Researcher: The target is a bacterial homing endonuclease LAGLIDADG domain-containing protein, possibly just one domain of it.

Target sequence: MQGNKTLVNAPEDKVFWVHDGPKLRNLVDLRDLLQGLKESMFKFHVSEAKNDFANWINDVLGEAELAKKLRKIKSKRYTFKALNNYLVDHFGV

Starting nanobody, numbered sequentially: QVQLVESGGGLVQAEGSLRLSCLVSGDIFNIQYIGWYRQAPGKQREFVARIKSNGIINYADSVRGRFTISKDNSKKTLYLQMGSLQPEDTAVYYCRLQRYLVYWGQGTQVTVSS

Predicted starting complex, target first:
Amino acid sequence: MQGNKTLVNAPEDKVFWVHDGPKLRNLVDLRDLLQGLKESMFKFHVSEAKNDFANWINDVLGEAELAKKLRKIKSKRYTFKALNNYLVDHFGV
Amino acid sequence: QVQLVESGGGLVQAEGSLRLSCLVSGDIFNIQYIGWYRQAPGKQREFVARIKSNGIINYADSVRGRFTISKDNSKKTLYLQMGSLQPEDTAVYYCRLQRYLVYWGQGTQVTVSS
């Protein structure tokens, strides 16, 4: 199925600030980040108590379905896989 | 989400003192930085002081030794104690909090008369 959605960029004042890392503007930036992100930096943002990426995806990028899926995942590898599948399925990227 | 409300600004004579407060409310888990910036009329907003999550404090050179940043976690309040104030310190002072997003307060005016 070909994706029909256009990738949304966060407004400049709502970009995601990765701890000791780059700023993210959209879901593709997040996917690219996850491939090389150190485990300690991933765990700063994702723990049993919270998921900063999911919160940002929901509150800023408006992708509630993706955010809900990612809140169930605590692994960097599986977070990347879920995000990649979603991007391919809904955005064709 | 996160709200920041500054208070304590006002008019003060040169060499005087003021204490600014910033009340923090909302979702404040995993703060990376919290601090103060200021903006004089016609100038860019500039860094004043900050506290990192690991407790390390940084000051701008122009305020080092005169200003003291501190926080009270029980009151969710950030402070800036400003001493030896000079007319050049006149500005709107802003509280800034960084989690994965950056939040700003509305600012509080500090005016230092000579």

Modeller: All structures and binding outcomes here come from computational prediction, not measurement.

Researcher: What do R99N and Y100V do in the nanobody's CDR3?

Modeller: They are predicted to destabilize the complex severely, leaving no reliable binding pose. R99 forms a salt bridge with target D52, while Y100 rests against target F16, D52 and W56 and shares a backbone hydrogen bond with W17. Asparagine lacks the charge and valine the broad ring, so either could be responsible.

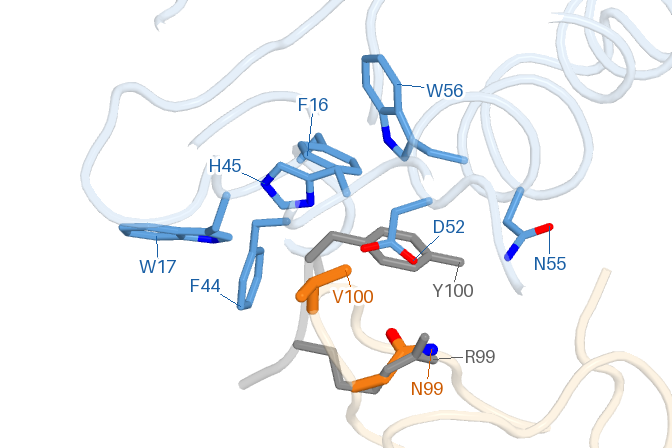
Binder mutations R99N and Y100V near target F16, D52 and W56, with old side chains gray, new ones orange and target residues blue. Dashes in these pictures mark polar contacts in a single prediction; the text counts only contacts that most of the models share.

Researcher: How about N30T in CDR1, with Q98L in CDR3?

Modeller: Predicted affinity is essentially unchanged, so the start remains the running best. T30 still touches target F44 and K50 but loses asparagine's hydrogen bond to the F44 backbone, which therefore seems dispensable. L98 lies against target W17, as glutamine does.

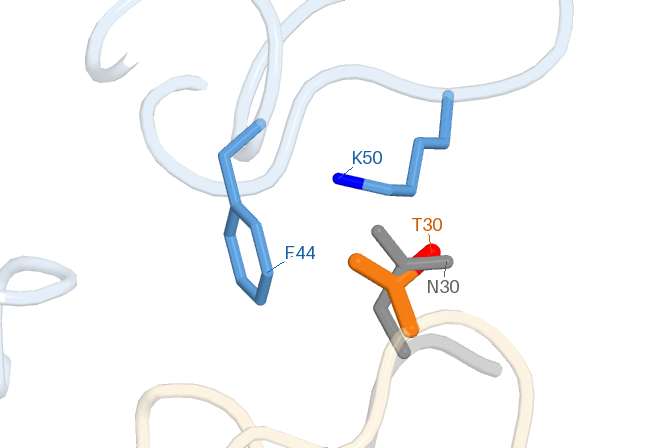
N30T beside target F44 and K50.

Researcher: And Q32H in CDR1, with Y100R?

Modeller: This candidate is far inferior by the score and has no dependable pose. Binder Q32 hydrogen-bonds to target H19 and the W17 backbone, and leans on H19 and F44. A rigid histidine may not reproduce that, and arginine puts a flexible, charged chain where tyrosine meets aromatic rings.

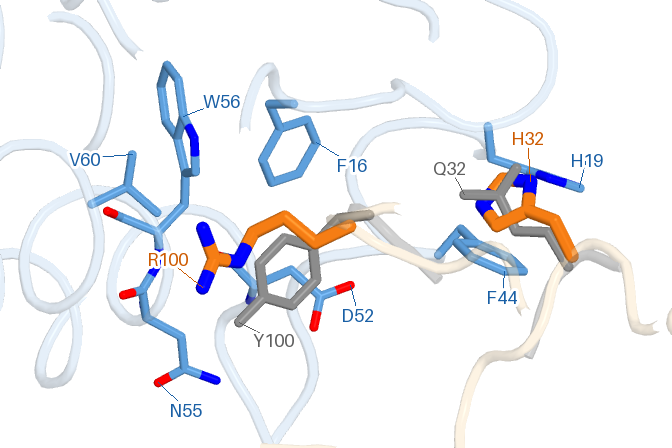
Q32H and Y100R overlaid on the earlier pose, near target H19, F44 and W56.

Researcher: What happens with Y100S and V102Y?

Modeller: Predicted affinity falls sharply, and the placement becomes uncertain. Serine keeps a hydroxyl but cannot cover target F16 and W56. Binder V102 sits against target W17, where tyrosine might be too bulky, and I cannot separate the two effects.

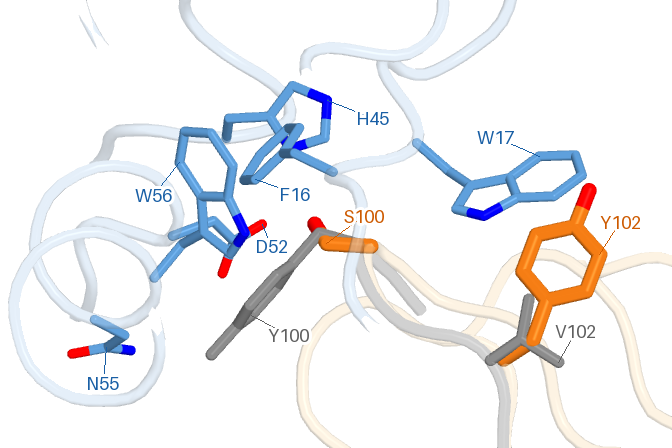
Y100S and V102Y on the earlier pose, with target F16, W17 and W56.

Researcher: Suppose the tyrosine moves one position, through R99Y and Y100D?

Modeller: That is predicted to destabilize the complex greatly, with no convincing pose. The positive partner of target D52 is gone, and aspartate at 100 could repel that same residue.

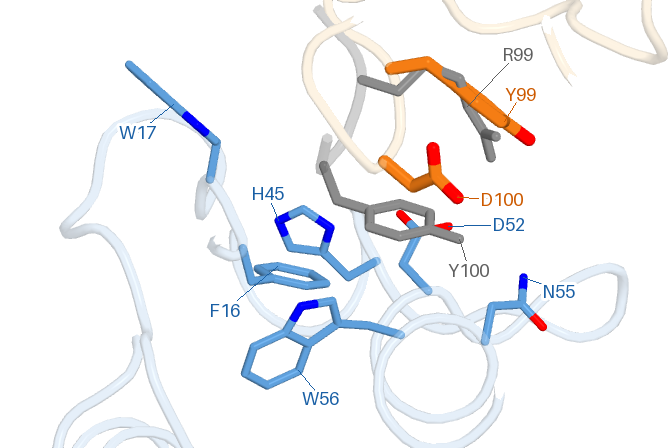
R99Y and Y100D superimposed on the earlier pose, near target D52 and W56.

Researcher: What about Y100R with L101I?

Modeller: By the score it is much inferior, and no pose is trustworthy. Binder L101 touches target K14, and isoleucine retains its hydrophobic character. That makes the lost tyrosine the likelier cause, even though arginine could in principle pair with target D52.

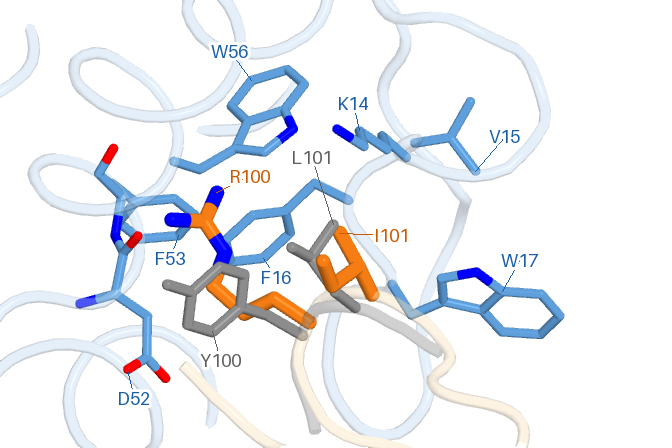
Y100R and L101I on the earlier pose, beside target K14, F16 and D52.

Researcher: How do Q98F and Y100T fare?

Modeller: Predicted affinity is far lower, without a settled pose. Phenylalanine at 98 could conceivably stack on target W17, but it does not rescue a candidate with only a small threonine to offer target F16 and W56.

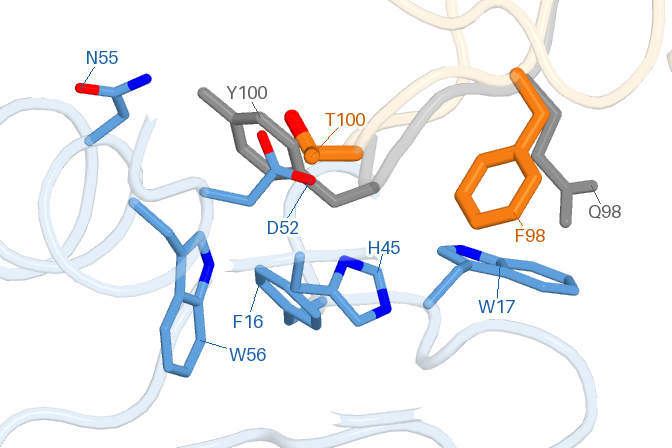
Q98F and Y100T placed on the earlier pose, with target F16, W17 and W56.

Researcher: And Q32L together with Q98L?

Modeller: The pair is predicted to destabilize the complex heavily, and the pose is unresolved. Q98L was tolerated alongside N30T, so suspicion falls on Q32L. Leucine is close to glutamine in size, but its side chain cannot hydrogen-bond to target H19 or W17.

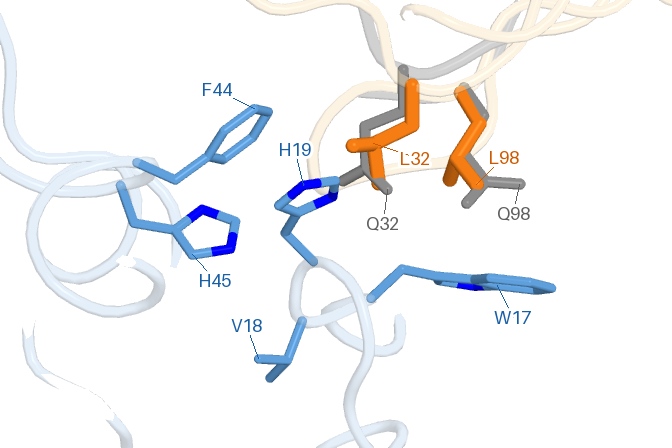
Q32L and Q98L near target W17, H19 and F44.

Researcher: What comes of Q32V and Y100G?

Modeller: They are far inferior by the score, giving no credible pose. Valine has no polar group for target H19, while glycine removes the ring that meets target F16 and W56 and may loosen the loop.

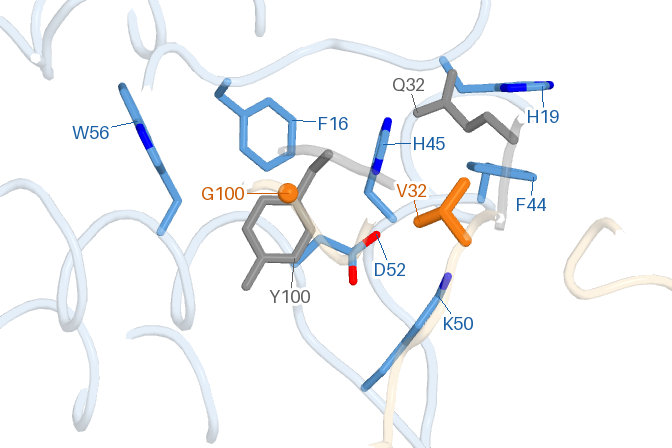
Q32V and Y100G with target F16, H19, F44 and W56.

Researcher: How does Q32N behave with L101E?

Modeller: Predicted affinity drops steeply, and the nanobody has no clear placement. Asparagine keeps the amide but holds it closer to the backbone, perhaps misaligning its hydrogen bonds. Glutamate might attract target K14, but it gives up leucine's hydrophobic contact there. Either mutation could matter.

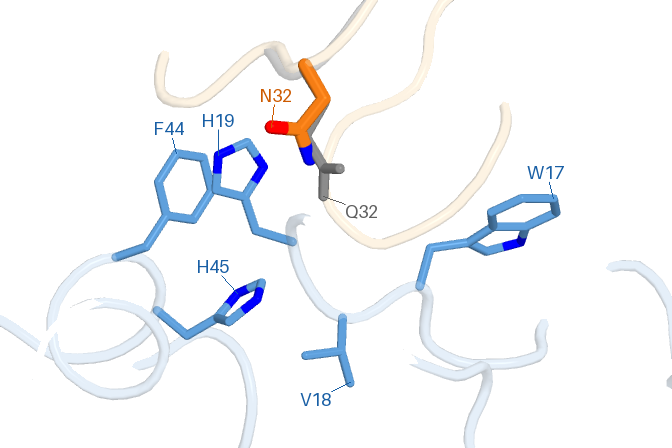
Q32N overlaid on the earlier pose, beside target W17, H19 and F44.

Researcher: What about N30D, plus R96W in CDR3?

Modeller: The candidate is about level by the score, so the start is still the running best. D30 keeps contact with target F44 and K50, trading the hydrogen bond to F44 for a salt bridge with K50. Binder R96 only grazes target W17, and tryptophan finds no lasting contact.

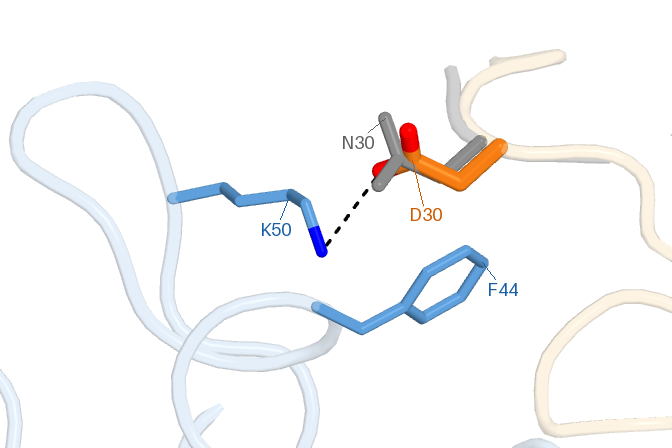
N30D next to target F44 and K50.

Researcher: And Y100K with L101G?

Modeller: Strong destabilization is predicted, with no reliable pose. Lysine could complement target D52 but lacks a flat face for F16 and W56, and glycine removes the side chain that meets target K14.

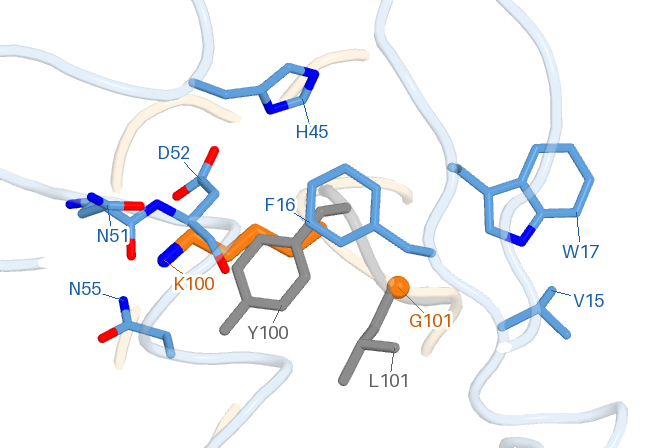
Y100K and L101G on the earlier pose, near target F16, W17 and D52.

Researcher: What do R99K and Y100N give?

Modeller: Much lower predicted affinity, and an uncertain pose. Lysine preserves the charge facing target D52, so I suspect mainly the small, polar asparagine replacing tyrosine.

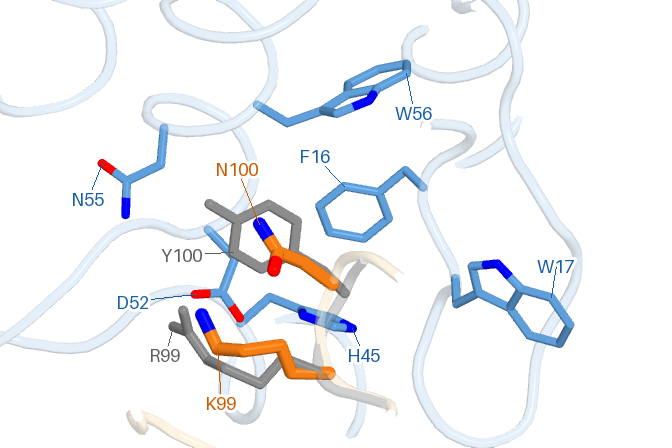
R99K and Y100N superimposed on the earlier pose, with target F16, D52 and W56.

Researcher: How about N30G and Y33H, both in CDR1?

Modeller: They are predicted to stabilize the complex, and this candidate becomes the running best. G30 only brushes target F44 and K50, and position 33 has no persistent target contact before or after. Binder F29, however, now rests against target K50. Glycine may let the loop resettle, but neither mutation can be credited alone.

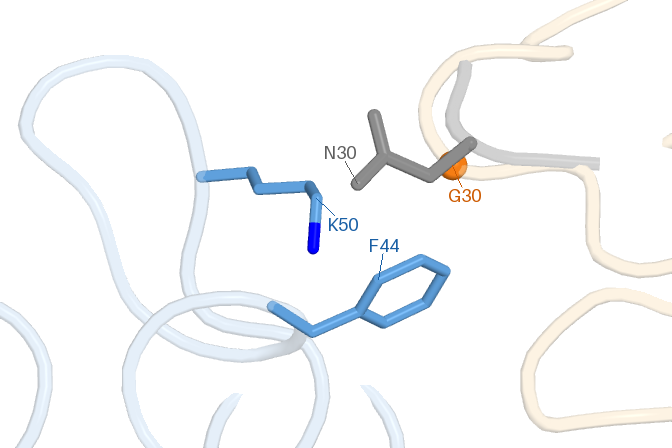
N30G beside target F44 and K50.

Researcher: On that background, what do F29R in CDR1 and Q98Y do?

Modeller: The result is far inferior to the running best by the score, with no dependable pose. Binder F29 lies against target A49 and K50, where arginine could be repelled by the lysine. Tyrosine at 98 may also crowd target W17.

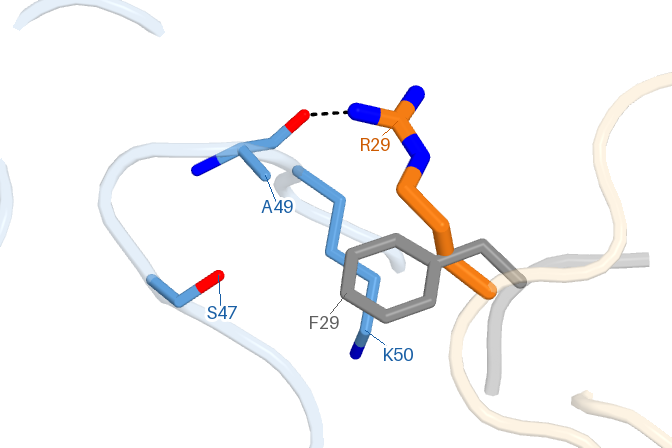
F29R near target S47, A49 and K50.

Researcher: And F29D with Q32S?

Modeller: Predicted affinity is higher, making this the running best. D29 makes only glancing contact with target K50, though its charge may suit the lysine. In the previous running best, Q32 hydrogen-bonds to the target's W17 backbone and touches H19 and F44; serine instead hydrogen-bonds to H19. The contacts alone don't explain the gain, and the two mutations' shares are unknown.

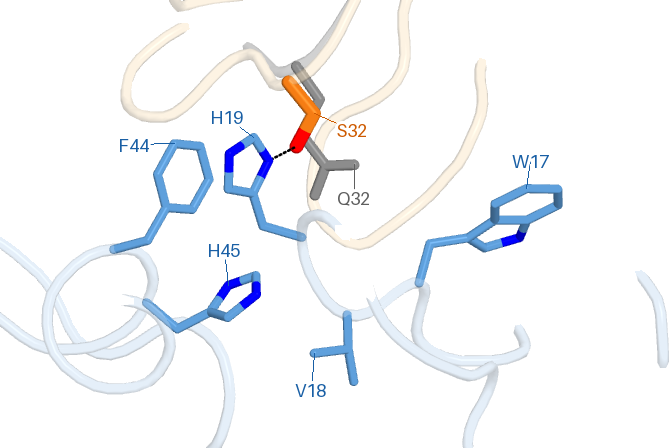
Q32S with target W17, H19 and F44.

Researcher: Which design is best overall?

Modeller: The one carrying F29D, N30G, Q32S and Y33H. Its predicted affinity is much higher than the start's, with moderate confidence in the interface.

Final sequence: QVQLVESGGGLVQAEGSLRLSCLVSGDIDGISHIGWYRQAPGKQREFVARIKSNGIINYADSVRGRFTISKDNSKKTLYLQMGSLQPEDTAVYYCRLQRYLVYWGQGTQVTVSS

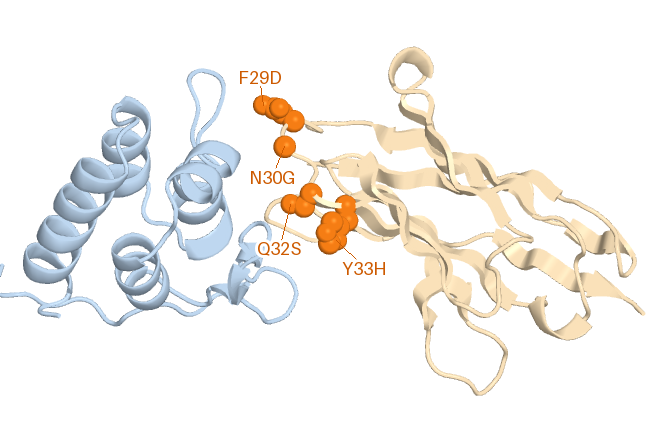
The final complex, with the target pale blue, the binder pale orange and side chains that differ from the start as orange spheres.

Researcher: So what does this target want from a binder?

Modeller: The predictions favor tyrosine at binder position 100, lying against target F16, D52, N55 and W56, with a backbone hydrogen bond to W17. Every candidate replacing it fares far worse, although each has a second mutation and none tries another aromatic there. Around it, binder Q98 and V102 meet target W17, and hydrophobic L101 meets K14. Position 98 also tolerates leucine.

At binder position 32, the predictions favor a polar side chain that can hydrogen-bond to target H19, as serine and glutamine do. Polarity alone seems insufficient, since candidates with asparagine or histidine fare badly, like those with leucine or valine. Position 30 is permissive, accepting threonine, aspartate or glycine.

The predictions argue against swapping Y100 for small or charged residues and, more tentatively, against aromatics at 98 or 102 and a positive charge at 29, near target K50.